# Antibody substitutions against a putative restriction endonuclease domain-containing protein from Cyanophyceae

Target sequence: MKAIAPPINPTLVLDTDCVKLWTVEEYYRLWELGLIGVNERCELIAGQILLMAAKGTNHVLALRLLASALGTLIDDSVAFISTQDPIHLDDFSEPEPDLAIVRGTILDYGVSHPHPEDILLVVEVADSTLKIDCEVKAQLYAIANIREYWVLDLKNRQLVVFRNPSESGYRDRQSVDATGVVSPVGLGNISLSIAAMLPPEKK

Starting antibody Fv, numbered sequentially along each chain: VH: QVQLVESGGGVVQPGRSLRLSCAASGFTFSDYNMHWVRQTPDRGLEWVAIIKDHGGHKFYADSVKGRFTISRDNYKNTLYLQMNSLRAEDTAVYFCARSDLKDEDSNYLDYWGQGTLVTVSS VL: DIQMTQSPSTLSASVGDRVTITCRASQSVDSWLAWYQQKPGKAPKLLIYKISTLQTGVPSRFSGSGSGTEFTLTISGLQPDDFVTYYCLQSDNLFTFGQGTKVEIK

In silico complex, binder last:
Amino acid sequence: MKAIAPPINPTLVLDTDCVKLWTVEEYYRLWELGLIGVNERCELIAGQILLMAAKGTNHVLALRLLASALGTLIDDSVAFISTQDPIHLDDFSEPEPDLAIVRGTILDYGVSHPHPEDILLVVEVADSTLKIDCEVKAQLYAIANIREYWVLDLKNRQLVVFRNPSESGYRDRQSVDATGVVSPVGLGNISLSIAAMLPPEKK
Amino acid sequence: QVQLVESGGGVVQPGRSLRLSCAASGFTFSDYNMHWVRQTPDRGLEWVAIIKDHGGHKFYADSVKGRFTISRDNYKNTLYLQMNSLRAEDTAVYFCARSDLKDEDSNYLDYWGQGTLVTVSS
Amino acid sequence: DIQMTQSPSTLSASVGDRVTITCRASQSVDSWLAWYQQKPGKAPKLLIYKISTLQTGVPSRFSGSGSGTEFTLTISGLQPDDFVTYYCLQSDNLFTFGQGTKVEIK
Repeated sequence: MKAIAPPINPTLVLDTDCVKLWTVEEYYRLWELGLIGVNERCELIAGQILLMAAKGTNHVLALRLLASALGTLIDDSVAFISTQDPIHLDDFSEPEPDLAIVRGTILDYGVSHPHPEDILLVVEVADSTLKIDCEVKAQLYAIANIREYWVLDLKNRQLVVFRNPSESGYRDRQSVDATGVVSPVGLGNISLSIAAMLPPEKK
Repeated sequence: QVQLVESGGGVVQPGRSLRLSCAASGFTFSDYNMHWVRQTPDRGLEWVAIIKDHGGHKFYADSVKGRFTISRDNYKNTLYLQMNSLRAEDTAVYFCARSDLKDEDSNYLDYWGQGTLVTVSS
Repeated sequence: DIQMTQSPSTLSASVGDRVTITCRASQSVDSWLAWYQQKPGKAPKLLIYKISTLQTGVPSRFSGSGSGTEFTLTISGLQPDDFVTYYCLQSDNLFTFGQGTKVEIK
């Protein structure tokens, strides 16, 4: 579907306190009515509908490498990997993170999306979106009490790890380069190489 | 090997209901958009409905909106079409199909089932 | 709603011929155009997507071209198995098939 931009001065900025904030229920109603097009990719963040950028081949490859590496380490009787599926944070936010590790089995979520208490880890893969993922998304997940959040930074070939959520954001932030390892807090004593989740460097 | 097998077709009177199923195998079902498409000799191929892989959002052709419901069960790898208030013009062979999951440009029906016949007649 | 008009409805040709099938959209469908082949009693098979990209396993005698509102499928050197029905599909705004072109042996 083609986007049509409004013919207004790009410096015109509206105060967000004066704009309609969509609930999750209203968001699904917009889809049902066809007001969001079939080919549109979007997610609901703090009452706002965000269009998702097209995913590049490095993003797709990194996500597959990450899912494969985590999949070999996770006991699937206890948790499973969800990729690019919605999670329900609150009545105004239902993001579609690149990867989430969700408590229980797939059968437990047949009628509702995972909530923060069900989620052990959220991961976003960043190619051109690092600032949004480390600032806006990190605040979103911290306020929702997501215990651990990772941003896989493809440009700088590192993992940014956020832990200890609070109402003002994550209290702990750390970066681990491609030579390092990371251990998710909620998954017991497993260790994952950062290099294993990164596409090979190319000429 | 990608495989899609439809079932549930048959003969039914107008105003009645039928539920079609499509069993999927050979691919990660939850990663794909799923469709129903129907065909008659005189009207050819007509797209009926889509259910998306992300969010489970659904879209329908105007001719079936309000009467048909598409759904999926990712645990059973099965696509469904609940057809209510059936009319004579709903008589067709019904196919299930998937769309390639490739981002941005991938909403083409790359694999189809063999179809199931629905006949709506008095 | 996007209308798709496919022409001709029926086309007579001989083995070895080069044929073209045209599909016109009532409004621009950008690059969201695909071509399908359907043999009698079988499900449609994807031939070409994104106007001109051949699906895996499709012979190179099939090619697609066009832009905006007018698109063509070309079959160079018709083979016996090519005398079947062809459909275009737009997927820009929902999904609309053309009414089909039957390629018959002369």

All structures and outcomes described here are computed predictions, and none comes from an experiment.

## Step 1: Heavy-chain I to L at position 50 and H to V at position 57

What happens when these CDR-H2 residues change together? The variant is predicted to bind much more weakly than the starting design, which remains the baseline.

Heavy-chain I50 rests against V38 in a target loop, while H57 lies against the target's helical Y28 and W31 and hydrogen-bonds to W31. Valine cannot make that bond, and leucine branches differently from isoleucine. Either could matter, but the variant cannot be placed reliably on the target.

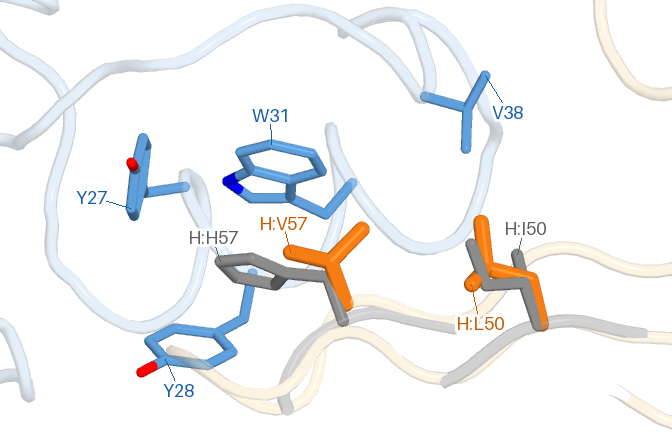
Heavy-chain I to L at position 50 and H to V at position 57 are overlaid on the earlier pose near target Y27, Y28, W31 and V38, with old side chains gray, new ones orange and target residues blue. Only one of the repeated predictions is pictured each time, with dashes for its possible hydrogen bonds; some don't hold up in repeat predictions, and the text doesn't count them.

## Step 2: Heavy-chain E to D at position 104 and light-chain L to Y at position 94

How does a shorter acid in CDR-H3 combine with an aromatic ring in CDR-L3? Predicted affinity decreases, and the baseline stays.

Heavy-chain E104 touches target A54, and light-chain L94 sits against target V38. Aspartate has less reach, and tyrosine may crowd the valine, though the new pose is too uncertain to confirm either effect.

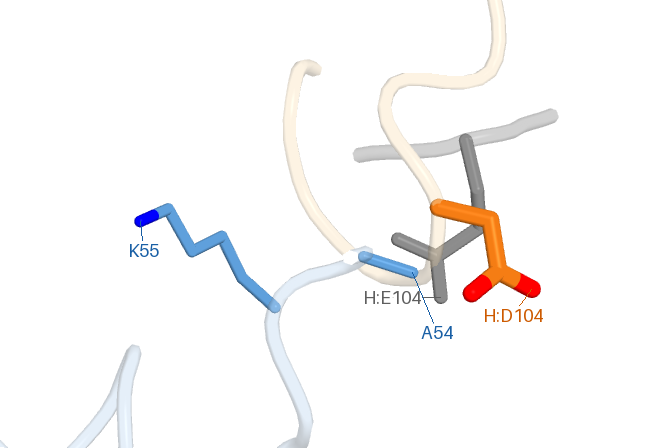
Heavy-chain E to D at position 104 is shown with target A54 and K55.

## Step 3: Heavy-chain D to E at position 31 and light-chain S to R at position 28

What do longer side chains in CDR-H1 and CDR-L1 do? The pair is predicted to bind more weakly and is set aside.

Heavy-chain D31 only grazes target T83, and light-chain S28 has no consistent contact. No dependable pose emerges, and the old contacts do not explain the decline.

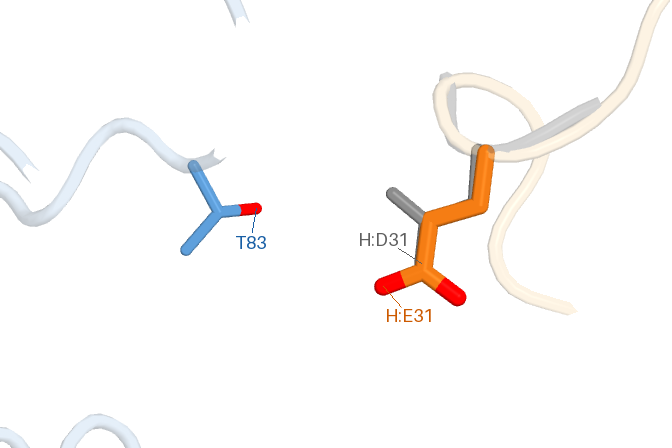
Heavy-chain D to E at position 31 is overlaid on the earlier pose beside target T83.

## Step 4: Heavy-chain E to D at position 104

What does this substitution do alone? Predicted affinity is essentially unchanged, so the baseline keeps its glutamate.

The shorter side chain now just brushes target A54. Elsewhere, heavy-chain H54 gains contact with target E96, and heavy-chain F59 loses contact with target G37. Since aspartate is tolerated, the light-chain tyrosine is the likelier cause of the decline in step 2.

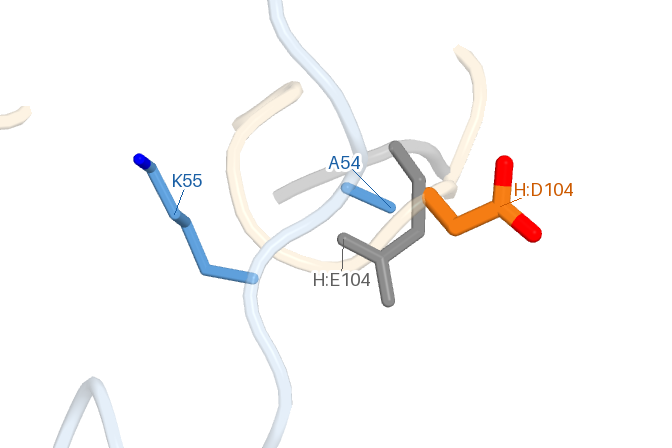
Heavy-chain E to D at position 104 appears beside target A54 and K55.

## Step 5: Heavy-chain D to E at position 100 and K to G at position 102

How does CDR-H3 respond to a longer acid and a glycine? The design is predicted to bind more weakly, leaving the baseline in place.

Neither original residue touches the target consistently, and the variant's placement is uncertain. Glycine might loosen the loop, but the contacts offer no explanation.

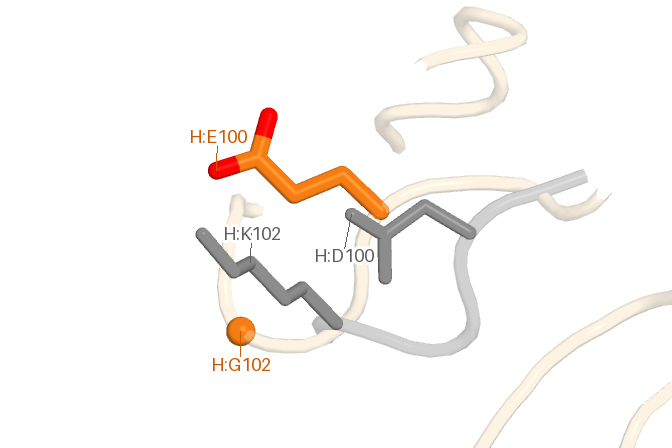
Heavy-chain D to E at position 100 and K to G at position 102 are shown, with no target residue close enough to draw.

## Step 6: Light-chain L to F at position 33 and D to S at position 92

What follows from a larger residue in CDR-L1 and one less charge in CDR-L3? Predicted affinity increases, and both substitutions enter the baseline.

Light-chain position 33 has no lasting target contact before or after. Position 92 hydrogen-bonds to target N39 through its backbone, so serine preserves that bond. The new contacts are in CDR-H3: heavy-chain L101 meets target N39, and the backbone of heavy-chain K102 bonds to target R41. This suggests an indirect effect on how the loops settle, which cannot be assigned to either substitution alone.

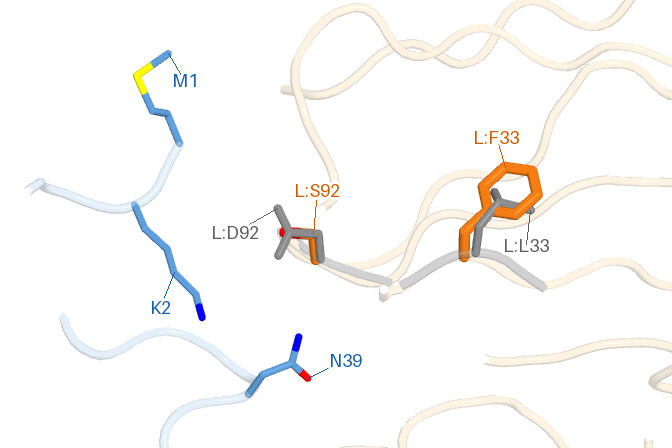
Light-chain L to F at position 33 and D to S at position 92 are shown with target M1, K2 and N39.

## Step 7: Heavy-chain K to F at position 58 and K to Q at position 102

What is the effect of replacing a lysine in both CDR-H2 and CDR-H3? Predicted affinity decreases sharply, and neither change is kept.

Heavy-chain K58 only skims target W31, and K102 bonds to target R41 through its backbone, which glutamine could also do. With no trustworthy pose for the variant, the cause remains unclear.

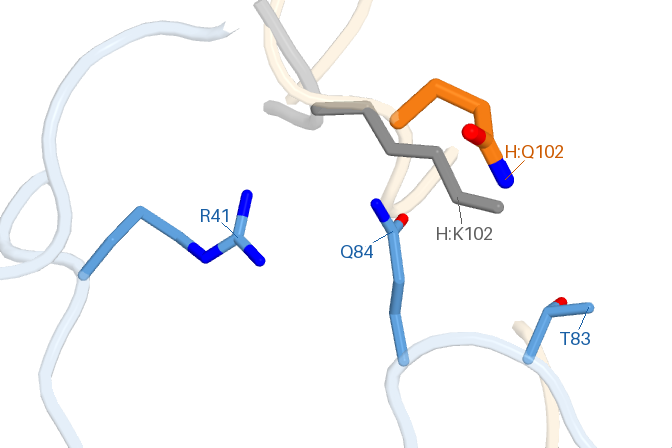
Heavy-chain K to Q at position 102 is shown with target R41, T83 and Q84.

## Step 8: Heavy-chain N to S at position 107

How does a smaller polar residue fare at this CDR-H3 position? It is predicted to bind far more weakly, so asparagine stays.

Heavy-chain N107 hydrogen-bonds to target N39, whereas serine scarcely reaches it. The contacts from heavy-chain L101 to target N39 and from heavy-chain K102 to target R41 also disappear. The longer amide probably helps hold CDR-H3 against this target loop.

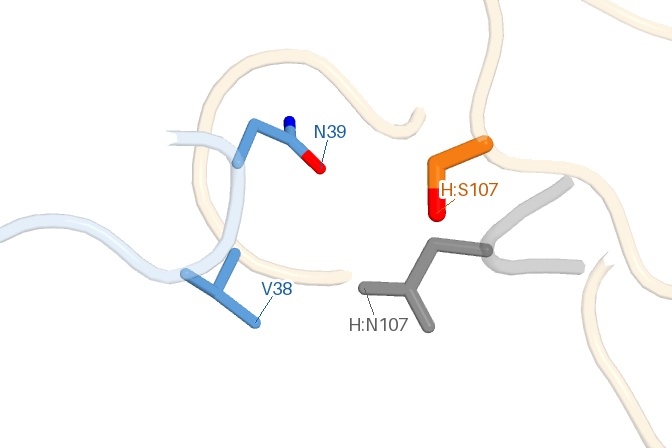
Heavy-chain N to S at position 107 is shown with target V38 and N39.

## Step 9: Heavy-chain D to E at position 103 and N to D at position 107

What do these acidic substitutions do in CDR-H3? Predicted affinity decreases steeply, and the baseline holds.

Heavy-chain D103 lightly touches target R41, K55 and V60, and heavy-chain N107 bonds to target N39. Aspartate matches asparagine in size but adds charge and lacks its hydrogen-bond donor. Together with step 8, this hints that the amide matters, although the pose is unresolved and position 103 may contribute.

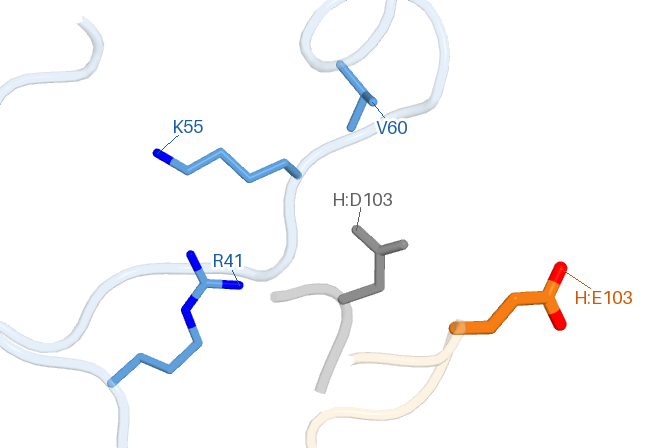
Heavy-chain D to E at position 103 is overlaid on the earlier pose near target R41, K55 and V60.

## Step 10: Heavy-chain F to R at position 59 and L to S at position 101

What happens when hydrophobic residues in CDR-H2 and CDR-H3 turn polar? The variant is predicted to bind much more weakly and is dropped.

Heavy-chain F59 covers target W31, G37 and V38, and heavy-chain L101 leans on target N39. Arginine brings charge to a largely nonpolar patch, and serine offers little surface for packing. Both are plausible costs, but no reliable pose is available to check them.

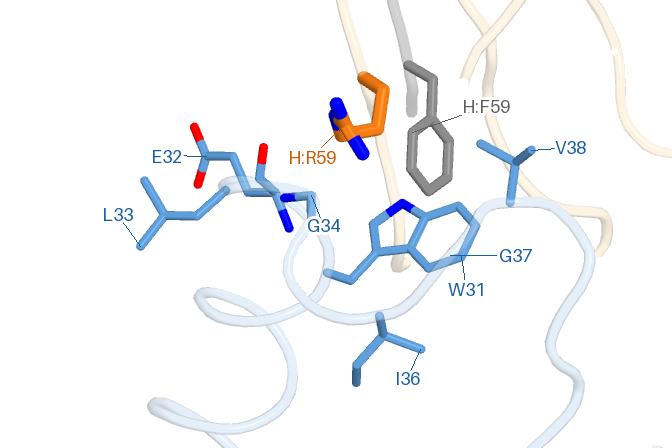
Heavy-chain F to R at position 59 is shown with target W31, E32, L33, G34, I36, G37 and V38.

## Step 11: Heavy-chain G to S at position 55

What does adding a small side chain to CDR-H2 do? The design is predicted to bind more tightly and becomes the baseline.

Glycine lightly touches target Y28 and P86, and serine makes equally faint contact with P86 and E96. The clearer change is next door, where heavy-chain H54 gains a hydrogen bond to the backbone of target T83. Serine may restrain the loop in a shape that suits this histidine.

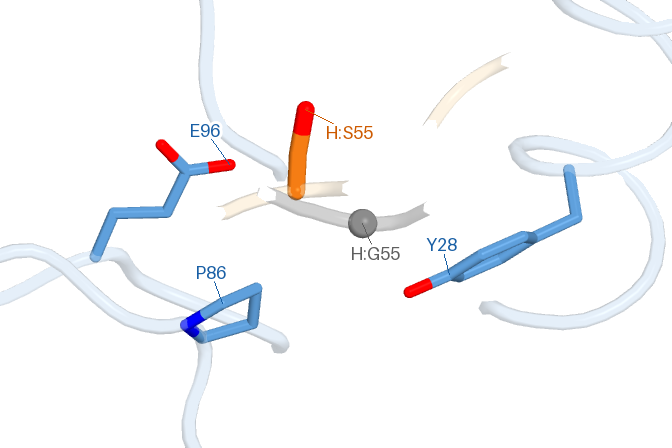
Heavy-chain G to S at position 55 is shown with target Y28, P86 and E96.

## Step 12: Heavy-chain I to R at position 50

How does arginine fare at the base of CDR-H2? Predicted affinity decreases by a wide margin, so isoleucine remains.

Heavy-chain I50 gives target V38 a compact hydrophobic partner. A long, charged side chain probably fits poorly there, though the variant has no settled pose. Leucine was part of the decline in step 1, so shape may matter too.

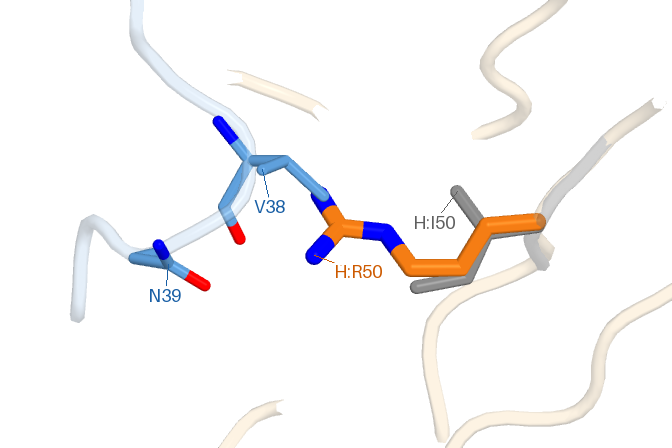
Heavy-chain I to R at position 50 is overlaid on the earlier pose near target V38 and N39.

## Step 13: Heavy-chain H to K at position 54 and light-chain W to F at position 32

What comes of a lysine in CDR-H2 and a smaller ring in CDR-L1? The pair is predicted to bind far more weakly, and the baseline stands.

Heavy-chain H54 lies against target Q84 and hydrogen-bonds to D85 and the T83 backbone. Lysine keeps that backbone bond, adds a bond to the T83 side chain and touches T83 and D85, but loses the Q84 contact and the D85 bond. Light-chain F32 still meets target N39, as tryptophan does.

Farther away, heavy-chain Y75 loses target I106, and heavy-chain L101 loses target N39 and R41. These scattered losses suggest a shifted fit, which either substitution could cause.

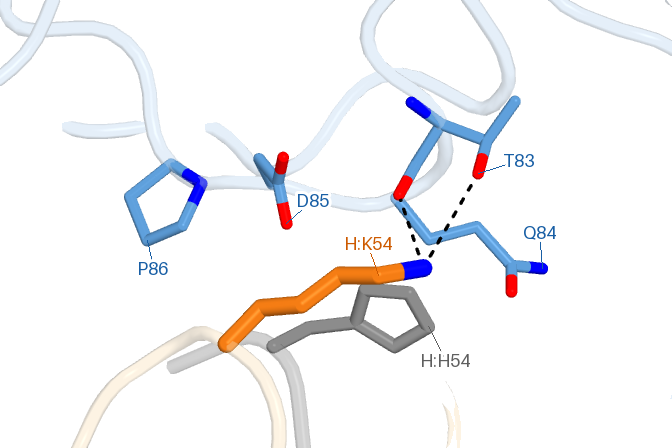
Heavy-chain H to K at position 54 is shown with target T83, Q84, D85 and P86.

## Step 14: Heavy-chain H to D at position 57 and light-chain L to T at position 94

How do smaller polar residues fare in CDR-H2 and CDR-L3? Predicted affinity decreases greatly, and both are discarded.

Aspartate removes the heavy-chain ring that lies against target Y28 and W31, while threonine offers target V38 less hydrophobic surface than light-chain L94 does. Lost packing is a reasonable guess, since the variant's position is uncertain.

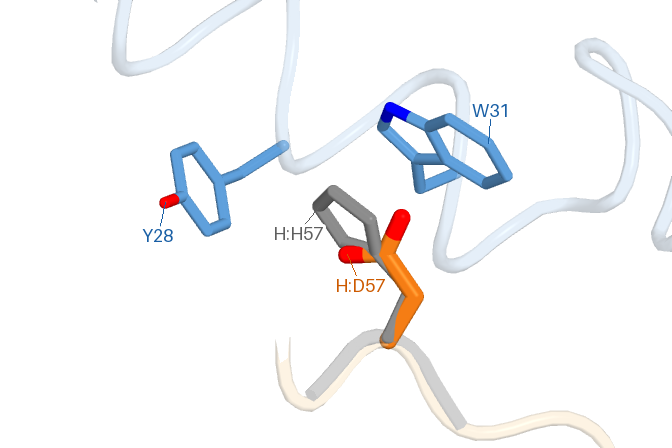
Heavy-chain H to D at position 57 is overlaid on the earlier pose near target Y28 and W31.

## Step 15: Heavy-chain D to E at position 100 and K to R at position 102

What if both CDR-H3 substitutions preserve charge? The variant is predicted to bind about as tightly as the baseline, which is retained.

Heavy-chain position 100 still has no regular target contact. In the current baseline, heavy-chain K102 sits near the like-charged target R64, and arginine does the same. This result makes glycine the stronger suspect in step 5, although the baseline has changed since then.

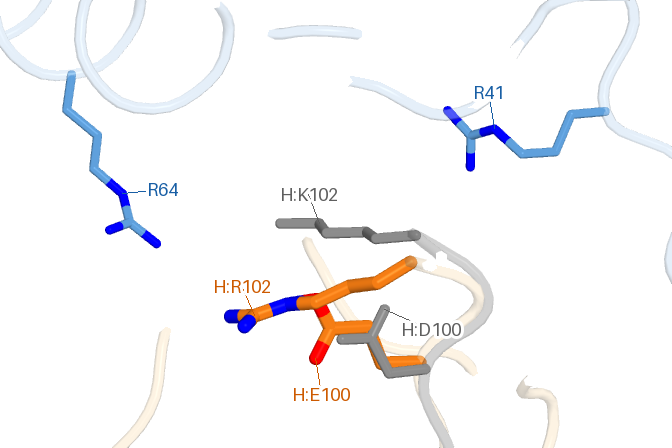
Heavy-chain D to E at position 100 and K to R at position 102 are shown with target R41 and R64.

## Step 16: Heavy-chain H to I at position 57 and K to W at position 102

What do hydrophobic replacements do at these CDR-H2 and CDR-H3 positions? The design is predicted to bind much more weakly, so the baseline is unchanged.

Isoleucine cannot reproduce the hydrogen bond from heavy-chain H57 to target W31. Tryptophan removes the positive charge near target R64 but adds considerable bulk. The pose is again uncertain, and the effects cannot be separated.

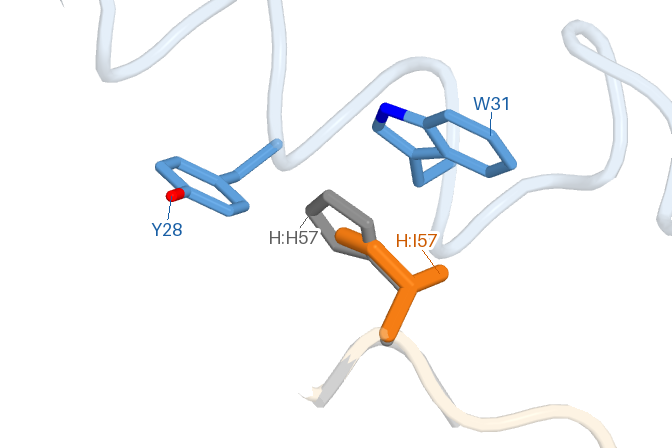
Heavy-chain H to I at position 57 is shown with target Y28 and W31.

## The resulting design

The best design is the baseline from step 11: VH: QVQLVESGGGVVQPGRSLRLSCAASGFTFSDYNMHWVRQTPDRGLEWVAIIKDHSGHKFYADSVKGRFTISRDNYKNTLYLQMNSLRAEDTAVYFCARSDLKDEDSNYLDYWGQGTLVTVSS VL: DIQMTQSPSTLSASVGDRVTITCRASQSVDSWFAWYQQKPGKAPKLLIYKISTLQTGVPSRFSGSGSGTEFTLTISGLQPDDFVTYYCLQSSNLFTFGQGTKVEIK

It carries light-chain L to F at position 33, light-chain D to S at position 92 and heavy-chain G to S at position 55. It is predicted to bind much more tightly than the starting design, with moderate confidence in the modelled interface.

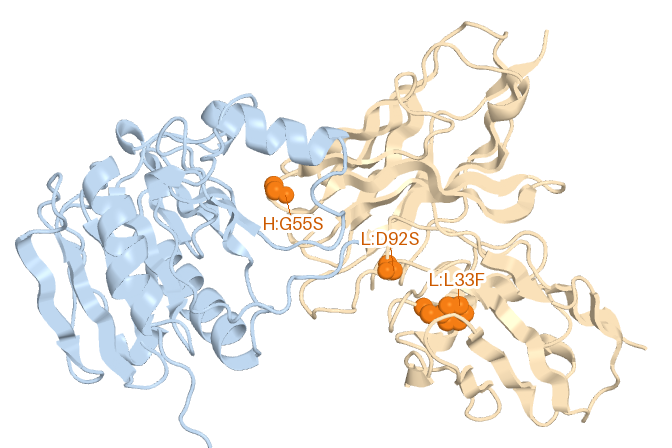
The whole final complex is shown with the target pale blue, the binder pale orange and side chains that differ from the start as orange spheres.

## What this target wants from a binder

The predictions favor hydrophobic packing around target V38, supplied by heavy-chain I50 and F59 and light-chain L94 and F95. Heavy-chain K52 bonds to the backbone of target V38 and E40. Target N39 is best served by the amide of heavy-chain N107, backbone bonds from light-chain S91 and S92, and packing from light-chain W32 and heavy-chain L101. Heavy-chain L101 and D103 also make backbone bonds to target R41.

Histidine, which can both pack and hydrogen-bond, appears to suit heavy-chain position 57 against target Y28 and W31, and position 54 against target T83, Q84 and D85. Serine is favored over glycine at heavy-chain position 55. At the edge, heavy-chain framework Y75 rests on target I106 and L107.

The clearest things to avoid are arginine at heavy-chain position 50 and serine at heavy-chain position 107, each of which sharply lowers predicted affinity alone. The predictions also discourage replacing either histidine, heavy-chain F59 or L101, or light-chain L94, and removing the charge at heavy-chain position 102, though that evidence comes only from paired substitutions. The charge-preserving swaps at heavy-chain positions 100, 102 and 104 can be tolerated but bring no predicted gain.